Engineer: The target is a DUF1905 domain-containing protein from Chloroflexota, and the binder is a 72-residue minibinder. The site poses a mixed chemical problem: greasy and aromatic residues lie close to charged ones, so a binder has to bury nonpolar surface without leaving charges unanswered. Here are the two chains.
Target sequence: MSTTVEKTFVATVQIEGSFIFVALPFSPRQIWGARPRYRVAGTINGIPVSGTLGALQQDYFLRLSKAWLRDSGIEPGTHVTVQLTVISSDT
Starting binder: DREEVIERVYQAIDLVRMLREDGMMSRRMARELKRELENIRRAARRGEDAARLMRQLDRIGRFLARVLFRNQ

Modelled complex:
């Protein structure tokens, strides 16, 4: 039984020094179960993204590269629609 | 409990790696923090007090937040 839950949410693209990210407004543990790592894929405003979620004191975020942000045309500080799911190795 | 401590250790180690790769943390500091975090994980597996280990993780988390948000 393999069910991949997809989450869609609104977030703000944030920049802290060289660190570019979007924060998740939910616990990945509650959606995808407890895991040591959450490797995710999806879109931000329809633009493909993927990566491993970072965590800081129970807050999770997806880091974005400068190249991705520049190619996206998204202005930092604006609201974006994020769609993510965990990448599963089995189906 | 013990599983939560271990999960937080993995998460902290990943953040340390990300900060090092972005040049926000030196390789030496990253190695020291990873060693401390691995010690916490081993202590959790030995059954040491989870509340105490959580407080150690909270201290490390506050330090990592300062590194991440230092430019504010």
């Amino acid at each position: 039984m393999s069910t991949t839950v997809e989450k869609t949410f609104v977030a703000t693209v944030q920049i802290e020094g060289s660190f570019i990210f979007v924060a998740l407004p939910f616990s990945p543990r509650q959606i995808w179960g407890a895991r040591p790592r959450y490797r995710v894929a999806g879109t931000i405003n329809g633009i493909p993204v993927s990566g491993t979620l970072g965590a800081l004191q129970q807050d999770y975020f997806l880091r974005l590269s400068k190249a991705w942000l520049r190619d996206s045309g998204i202005e930092p500080g604006t609201h974006v629609t994020v769609q993510l799911t965990v990448i599963s190795s089995d189906t | 409990d013990r599983e939560e401590v271990i999960e937080r250790v993995y998460q902290a180690i990943d953040l340390v790696r990300m900060l090092r790769e972005d040049g926000m943390m030196s390789r030496r500091m990253a190695r020291e923090l990873k060693r401390e975090l691995e010690n916490i994980r081993r202590a959790a597996r030995r059954g040491e007090d989870a509340a105490r280990l959580m407080r150690q993780l909270d201290r490390i988390g506050r330090f990592l937040a300062r590194v991440l948000f230092r430019n504010q």
What does the surface look like, and how far can we trust what is said about it?

Analyst: The target's strands offer F19, F21, L56, Y60 and F61, with E16 and R63 among them. Its loops add S18, P36, R37, Q57 and Q58. Every structure and outcome we discuss is computed, not measured, so a real experiment could disagree. The starting binder has no well-defined predicted placement on the target, so early results can't be read contact by contact.

Engineer: Trial 1 is E36Q, on the binder's helix 2. It removes a negative charge but keeps the side chain's size. What happens?

Analyst: The predicted effect is neutral, and the incumbent stays as it is. Neither E36 nor Q36 comes with a dependable pose, so the contacts can't say why the charge seems not to matter.

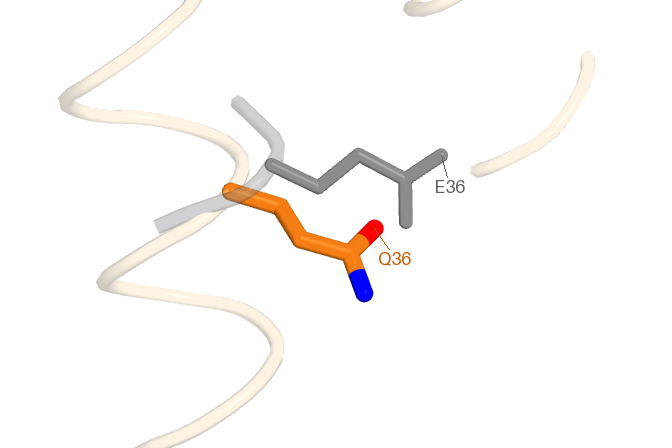
Close-up of E36Q on the binder, with the old side chain in gray and the new one in orange; no target residue, which would be blue, is close enough to be drawn. In every panel, a dashed line is a polar contact in that particular model; the text goes by what most predictions agree on, which may be fewer bonds.

Engineer: Trial 2 moves to helix 1 with Y10H, a smaller and more polar ring. Does it change anything?

Analyst: Essentially nothing: the calculation ranks it level with the incumbent, which is kept. The placement remains unsettled with either residue, so no contact can be credited or blamed.

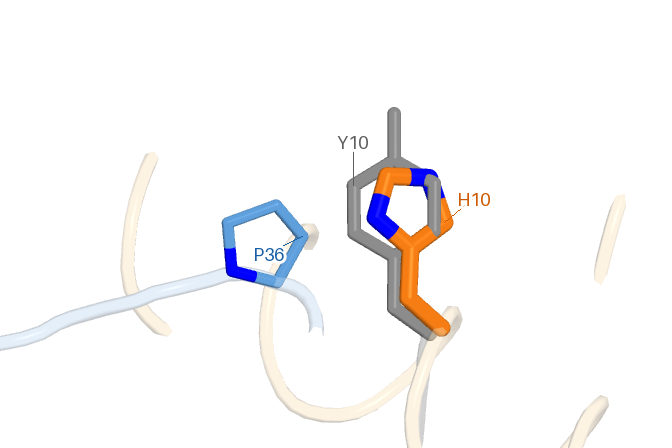
Close-up of Y10H on the binder, with P36 of the target.

Engineer: Trial 3 pairs two substitutions, L15K on helix 1 and F69L on helix 3. One brings in a positive charge, the other swaps an aromatic ring for a smaller greasy chain. How does the pair do?

Analyst: It is disfavored by the calculation, and neither change is kept. Putting a charge in place of a nonpolar residue may be costly, but that is only an inference. The pose is unreliable before and after, and the pair doesn't show which substitution does the harm.

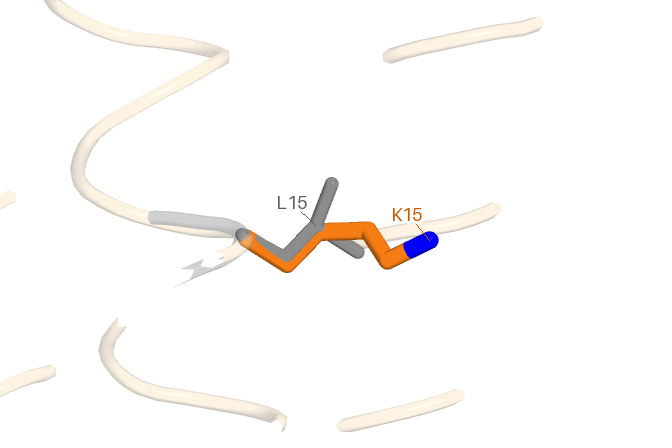
Close-up of L15K, with the old binder laid onto the new pose; no target residue is close enough to be drawn.

Engineer: Trial 4 is R8I, near the start of helix 1, trading a long positive chain for a branched nonpolar one. Better or worse?

Analyst: It is expected to hurt, so R8 stays. The models don't place either version with confidence, and the reason remains open.

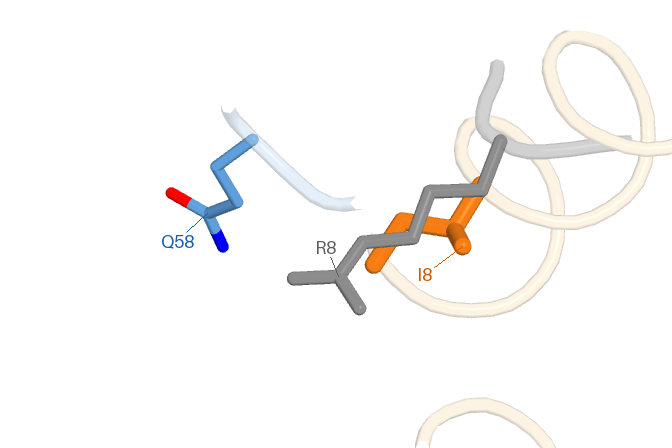
Close-up of R8I on the binder, with Q58 of the target.

Engineer: Trial 5 is next door: E7D, which keeps the negative charge but shortens the side chain. Is that enough to register?

Analyst: Yes, the predicted effect is positive, and E7D enters the incumbent. The binder now has a readable pose, yet D7 itself has no lasting contact with the target. The contacts therefore don't explain the gain.

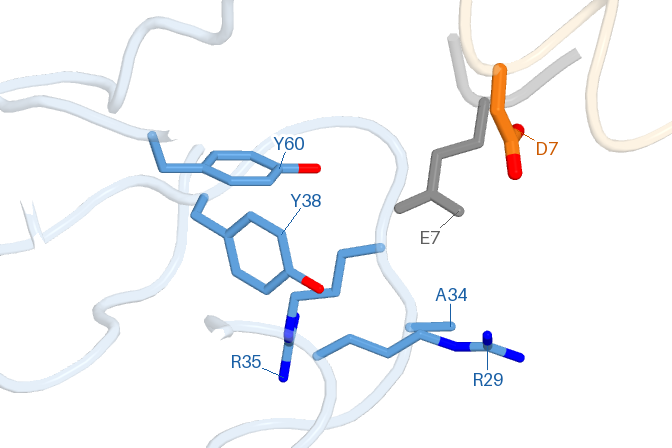
Close-up of E7D on the binder, with R29, A34, R35, Y38 and Y60 of the target.

Engineer: With a pose to read, trial 6 returns to helix 3 with F69Y, which adds a hydroxyl to the ring. What does the hydroxyl do?

Analyst: The substitution is strongly disfavored by the calculation, and F69 is retained. In the incumbent, F69 packs against the target's E16. With Y69, the confident placement is gone. A likely reason is that the added polar group doesn't suit a spot that accepts a plain ring.

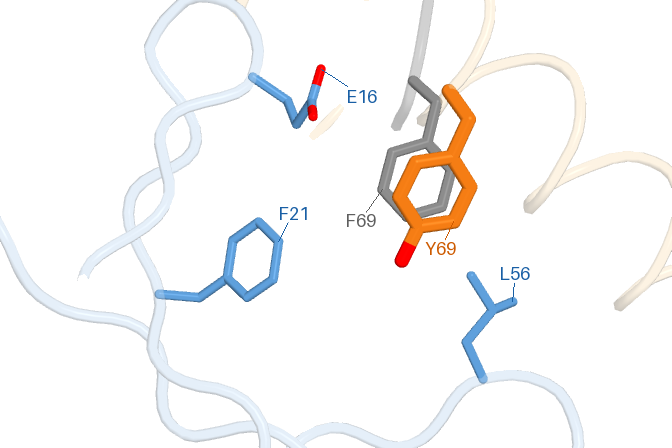
Close-up of F69Y on the binder, with E16, F21 and L56 of the target.

Engineer: Trial 7 is E21Y on helix 1, giving up a negative charge for a large aromatic side chain. How does it fare?

Analyst: It is expected to hurt badly, so the incumbent doesn't change. E21 forms a salt bridge with the target's R63, whereas the Y21 version has no trustworthy pose. Tyrosine carries no negative charge to pair with that arginine, which probably accounts for some of the loss.

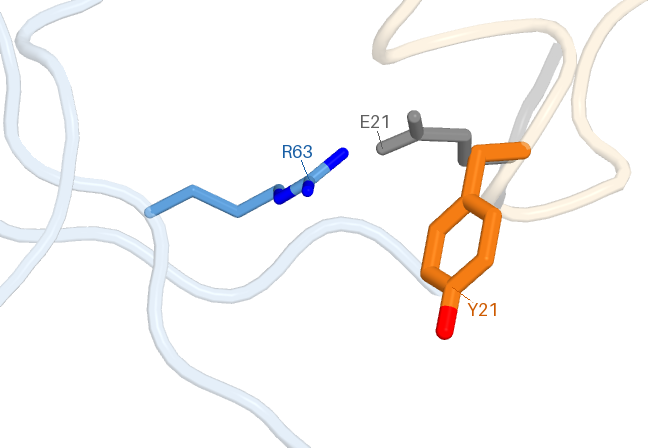
Close-up of E21Y, with the variant laid onto the earlier design's pose, and R63 of the target.

Engineer: Trial 8 is G61R on helix 3. The smallest residue becomes one of the largest, and a charged one. Is there room?

Analyst: Apparently not: the predicted effect is strongly negative, and G61 is kept. G61 only grazes the target's L56 and Q57, and the arginine version loses its defined placement. Bulk is the simplest explanation, though the charge could contribute too.

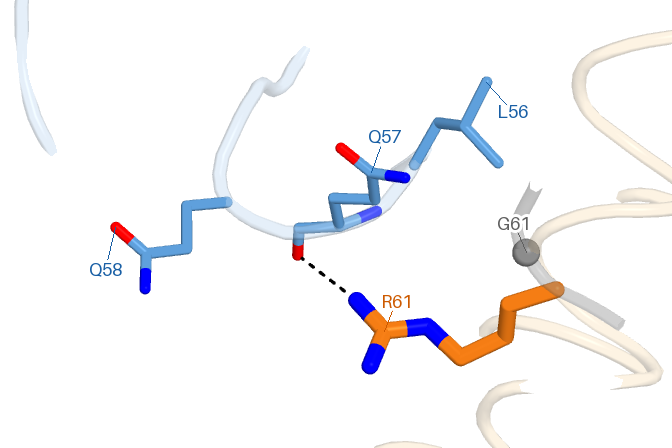
Close-up of G61R on the binder, with L56, Q57 and Q58 of the target.

Engineer: Trial 9 goes to the middle of the interface with M18I on helix 1. Both residues are nonpolar, but isoleucine is branched. Does the shape matter?

Analyst: It seems to, since the substitution is strongly disfavored and M18 remains. M18 packs on the target's F19, G54 and R63, and its backbone hydrogen-bonds to R63. None of this can be read with confidence once I18 is in place. As greasiness is preserved, the long, unbranched shape of methionine may be what counts.

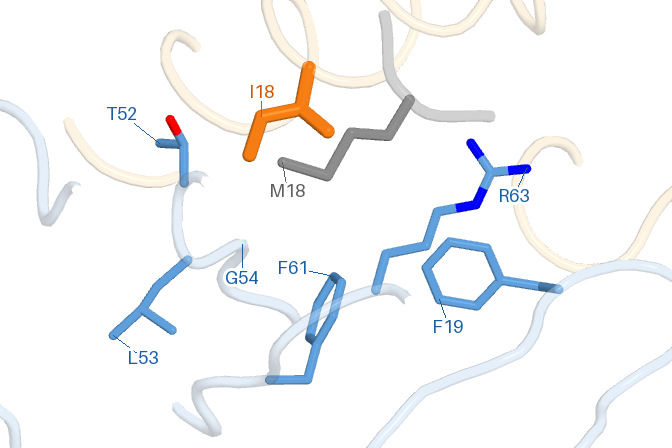
Close-up of M18I on the binder, with F19, T52, L53, G54, F61 and R63 of the target.

Engineer: Trial 10 is the reverse kind of swap one position along: L19M, from a branched chain to an unbranched one. What does the calculation say?

Analyst: It is expected to hurt a great deal, and L19 stays. L19 packs on the target's F19, and the M19 version has no settled pose. Methionine is nonpolar too, so greasiness alone can't explain the result; the more compact leucine may simply fit better.

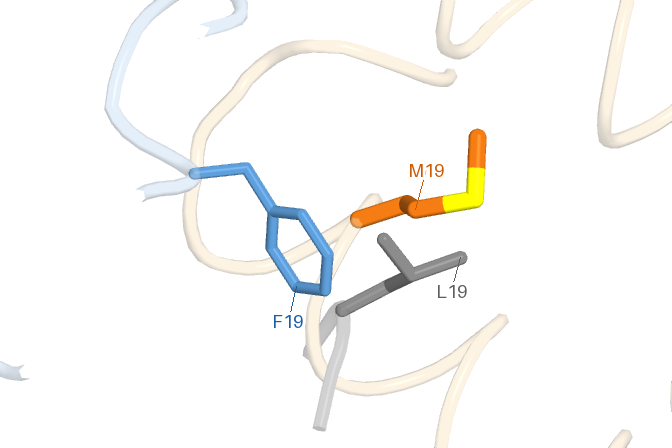
Close-up of L19M on the binder, with F19 of the target.

Engineer: Trial 11 goes back to position 18 with M18L, another branched nonpolar side chain. Does leucine do any better there than isoleucine?

Analyst: No, this too is strongly disfavored, and the incumbent holds. M18's packing on F19, G54 and R63 and its backbone hydrogen bond again give way to an undefined placement. This agrees with the inference that a branched chain is a poor substitute here.

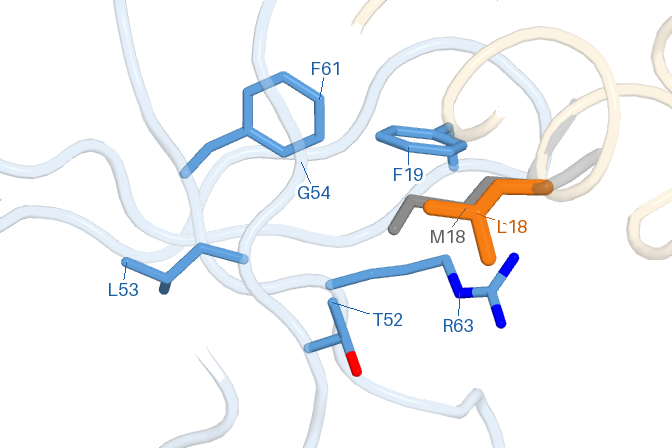
Close-up of M18L, with the variant laid onto the earlier design's pose, and F19, T52, L53, G54, F61 and R63 of the target.

Engineer: Trial 12 is F69L, now without L15K. What does it do by itself?

Analyst: The predicted effect is strongly negative, so F69 is kept again. The ring's packing on the target's E16 is lost along with the confident pose. Leucine is greasy but not aromatic, while tyrosine is aromatic but more polar, so this position appears to want a ring that is also nonpolar.

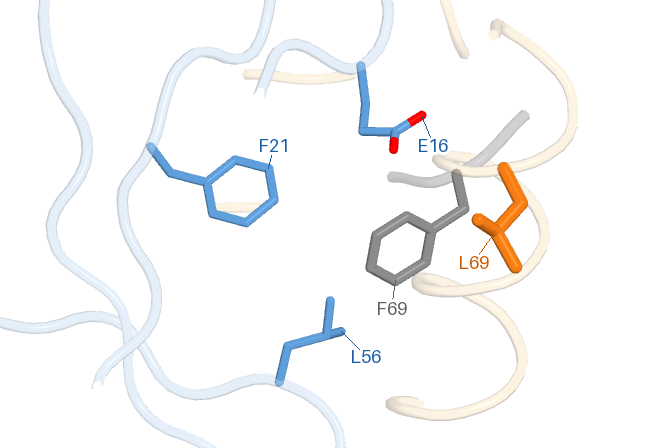
Close-up of F69L on the binder, with E16, F21 and L56 of the target.

Engineer: Trial 13 combines M18Q on helix 1 with G61A on helix 3. Glutamine is unbranched like methionine but polar, and alanine is a small step up from glycine. How does the pair rank?

Analyst: Far below the incumbent, so neither substitution is carried forward. M18's contacts with F19, G54 and R63 and G61's light touch on L56 and Q57 are replaced by a pose too uncertain to read. Polarity at position 18 is a plausible problem, but the pair can't apportion the damage.

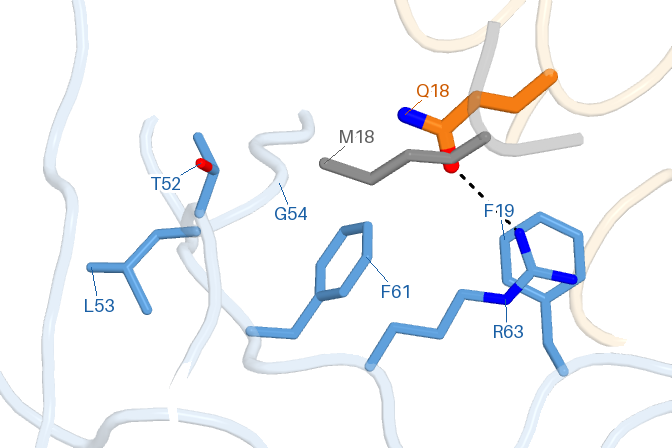
Close-up of M18Q on the binder, with F19, T52, L53, G54, F61 and R63 of the target.

Engineer: Trial 14 makes two changes on helix 1: A12Y, which adds a large aromatic side chain, and D22A, which removes a charged one. What is the net effect?

Analyst: Strongly positive, according to the predictions, and both substitutions join the incumbent. A12 has no lasting contact, whereas Y12 packs on the target's L56 and hydrogen-bonds to the backbone of Q57. D22 packs on F19 and forms a salt bridge with R63; A22 gives up both but keeps its backbone hydrogen bond to S18. Y12's new contacts probably outweigh those losses, though the two changes are never separated.

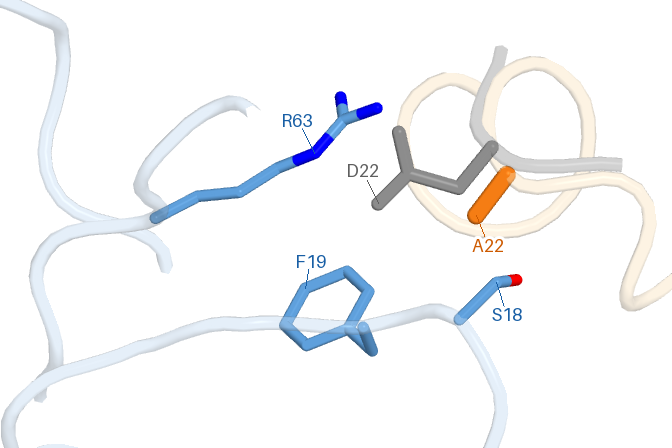
Close-up of D22A on the binder, with S18, F19 and R63 of the target.

Engineer: Trial 15 tries M18Q alone on this new incumbent. Does glutamine fare differently in this setting?

Analyst: It is still expected to hurt, though less drastically than the earlier pair, and M18 stays. Q18 packs on F19 and R63 and gains a hydrogen bond to R63, but loses G54. Elsewhere, D14's salt bridge with R37, E21's with R63 and L15's packing on F61 all disappear. One new polar contact seems a poor return for those losses.

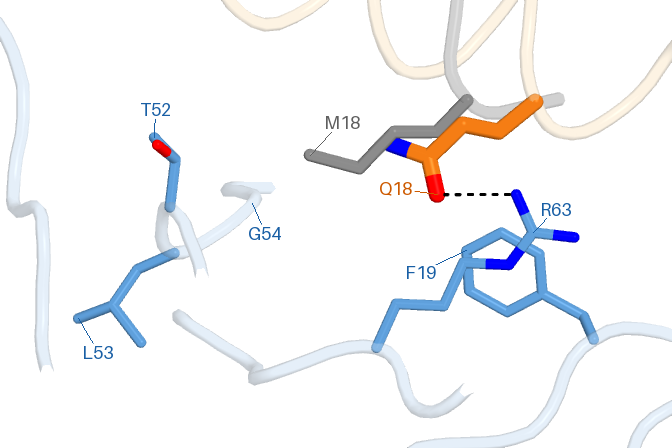
Close-up of M18Q on the binder, with F19, T52, L53, G54 and R63 of the target.

Engineer: Trial 16 returns to position 7 with D7V, replacing the negative charge with a small greasy chain. Which does the calculation prefer?

Analyst: Valine: the substitution is favored, and D7V becomes part of the incumbent. In this background D7 packs on the target's P36, while V7 makes no steady contact at all. The gain therefore comes without a visible cause at the interface.

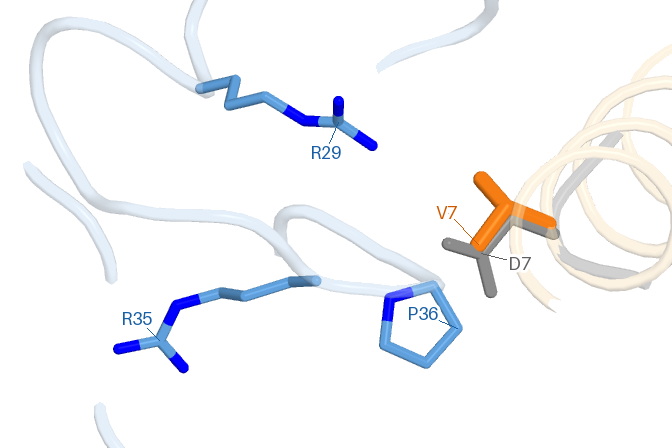
Close-up of D7V on the binder, with R29, R35 and P36 of the target.

Engineer: Trial 17 puts M18Q into the incumbent that now carries V7. Does the new background rescue it?

Analyst: It doesn't; the predicted effect is negative, and M18 is kept. Q18 again holds F19 and R63, with a hydrogen bond to R63, but gives up G54. The salt bridges from D14 to R37 and from E21 to R63 are lost as well. Methionine's nonpolar character still looks like the better match.

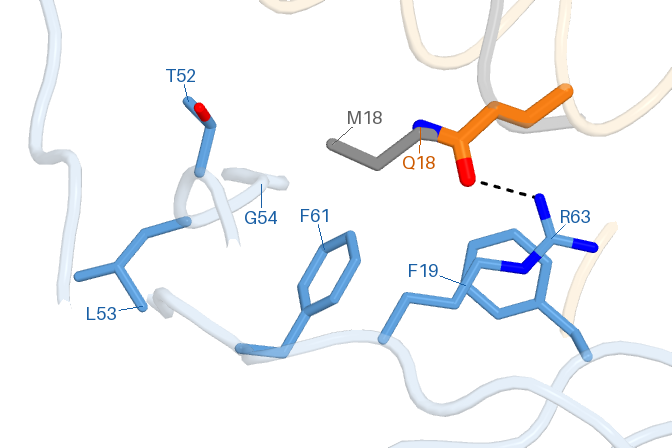
Close-up of M18Q on the binder, with F19, T52, L53, G54, F61 and R63 of the target.

Engineer: So which design finishes on top?

Analyst: The incumbent from trial 16. Relative to the start it carries E7V, A12Y and D22A, and it is predicted to be far better, with a confident interface.
Final binder: DREEVIVRVYQYIDLVRMLREAGMMSRRMARELKRELENIRRAARRGEDAARLMRQLDRIGRFLARVLFRNQ

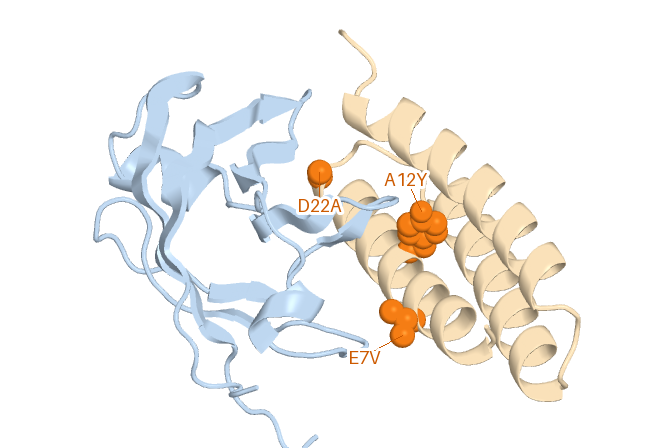
The whole final complex, with the target in pale blue, the binder in pale orange, and the side chains that differ from the start as orange spheres.

Engineer: What, then, does this target want from a binder?

Analyst: The predictions favor a helix 1 that presents a greasy face edged with charge. At position 18 they favor methionine, long, unbranched and nonpolar, against F19, G54 and R63; isoleucine, leucine and glutamine all rank lower. Position 19 favors leucine over methionine against F19. L15 packs on L56 and F61, but its only substitution came paired with another, so its importance is less certain.

Negative charges suit the target's arginines: E21 pairs with R63, where tyrosine fails, and D14 pairs with R37, though D14 itself is never varied. Y12 appears valuable for packing on L56 and bonding to Q57's backbone, but it arrived together with A22, so the credit is shared. Q11, which packs on A55 and hydrogen-bonds to Y60, is untested.

On helix 3, position 69 favors a nonpolar aromatic ring beside E16, so both tyrosine and leucine are best avoided. L68, like M24 in the loop after helix 1, adds untested packing on F19. Position 61 is best left as glycine: arginine is strongly disfavored, while alanine was tried only alongside M18Q. Valine is favored at position 7, for reasons the contacts don't show.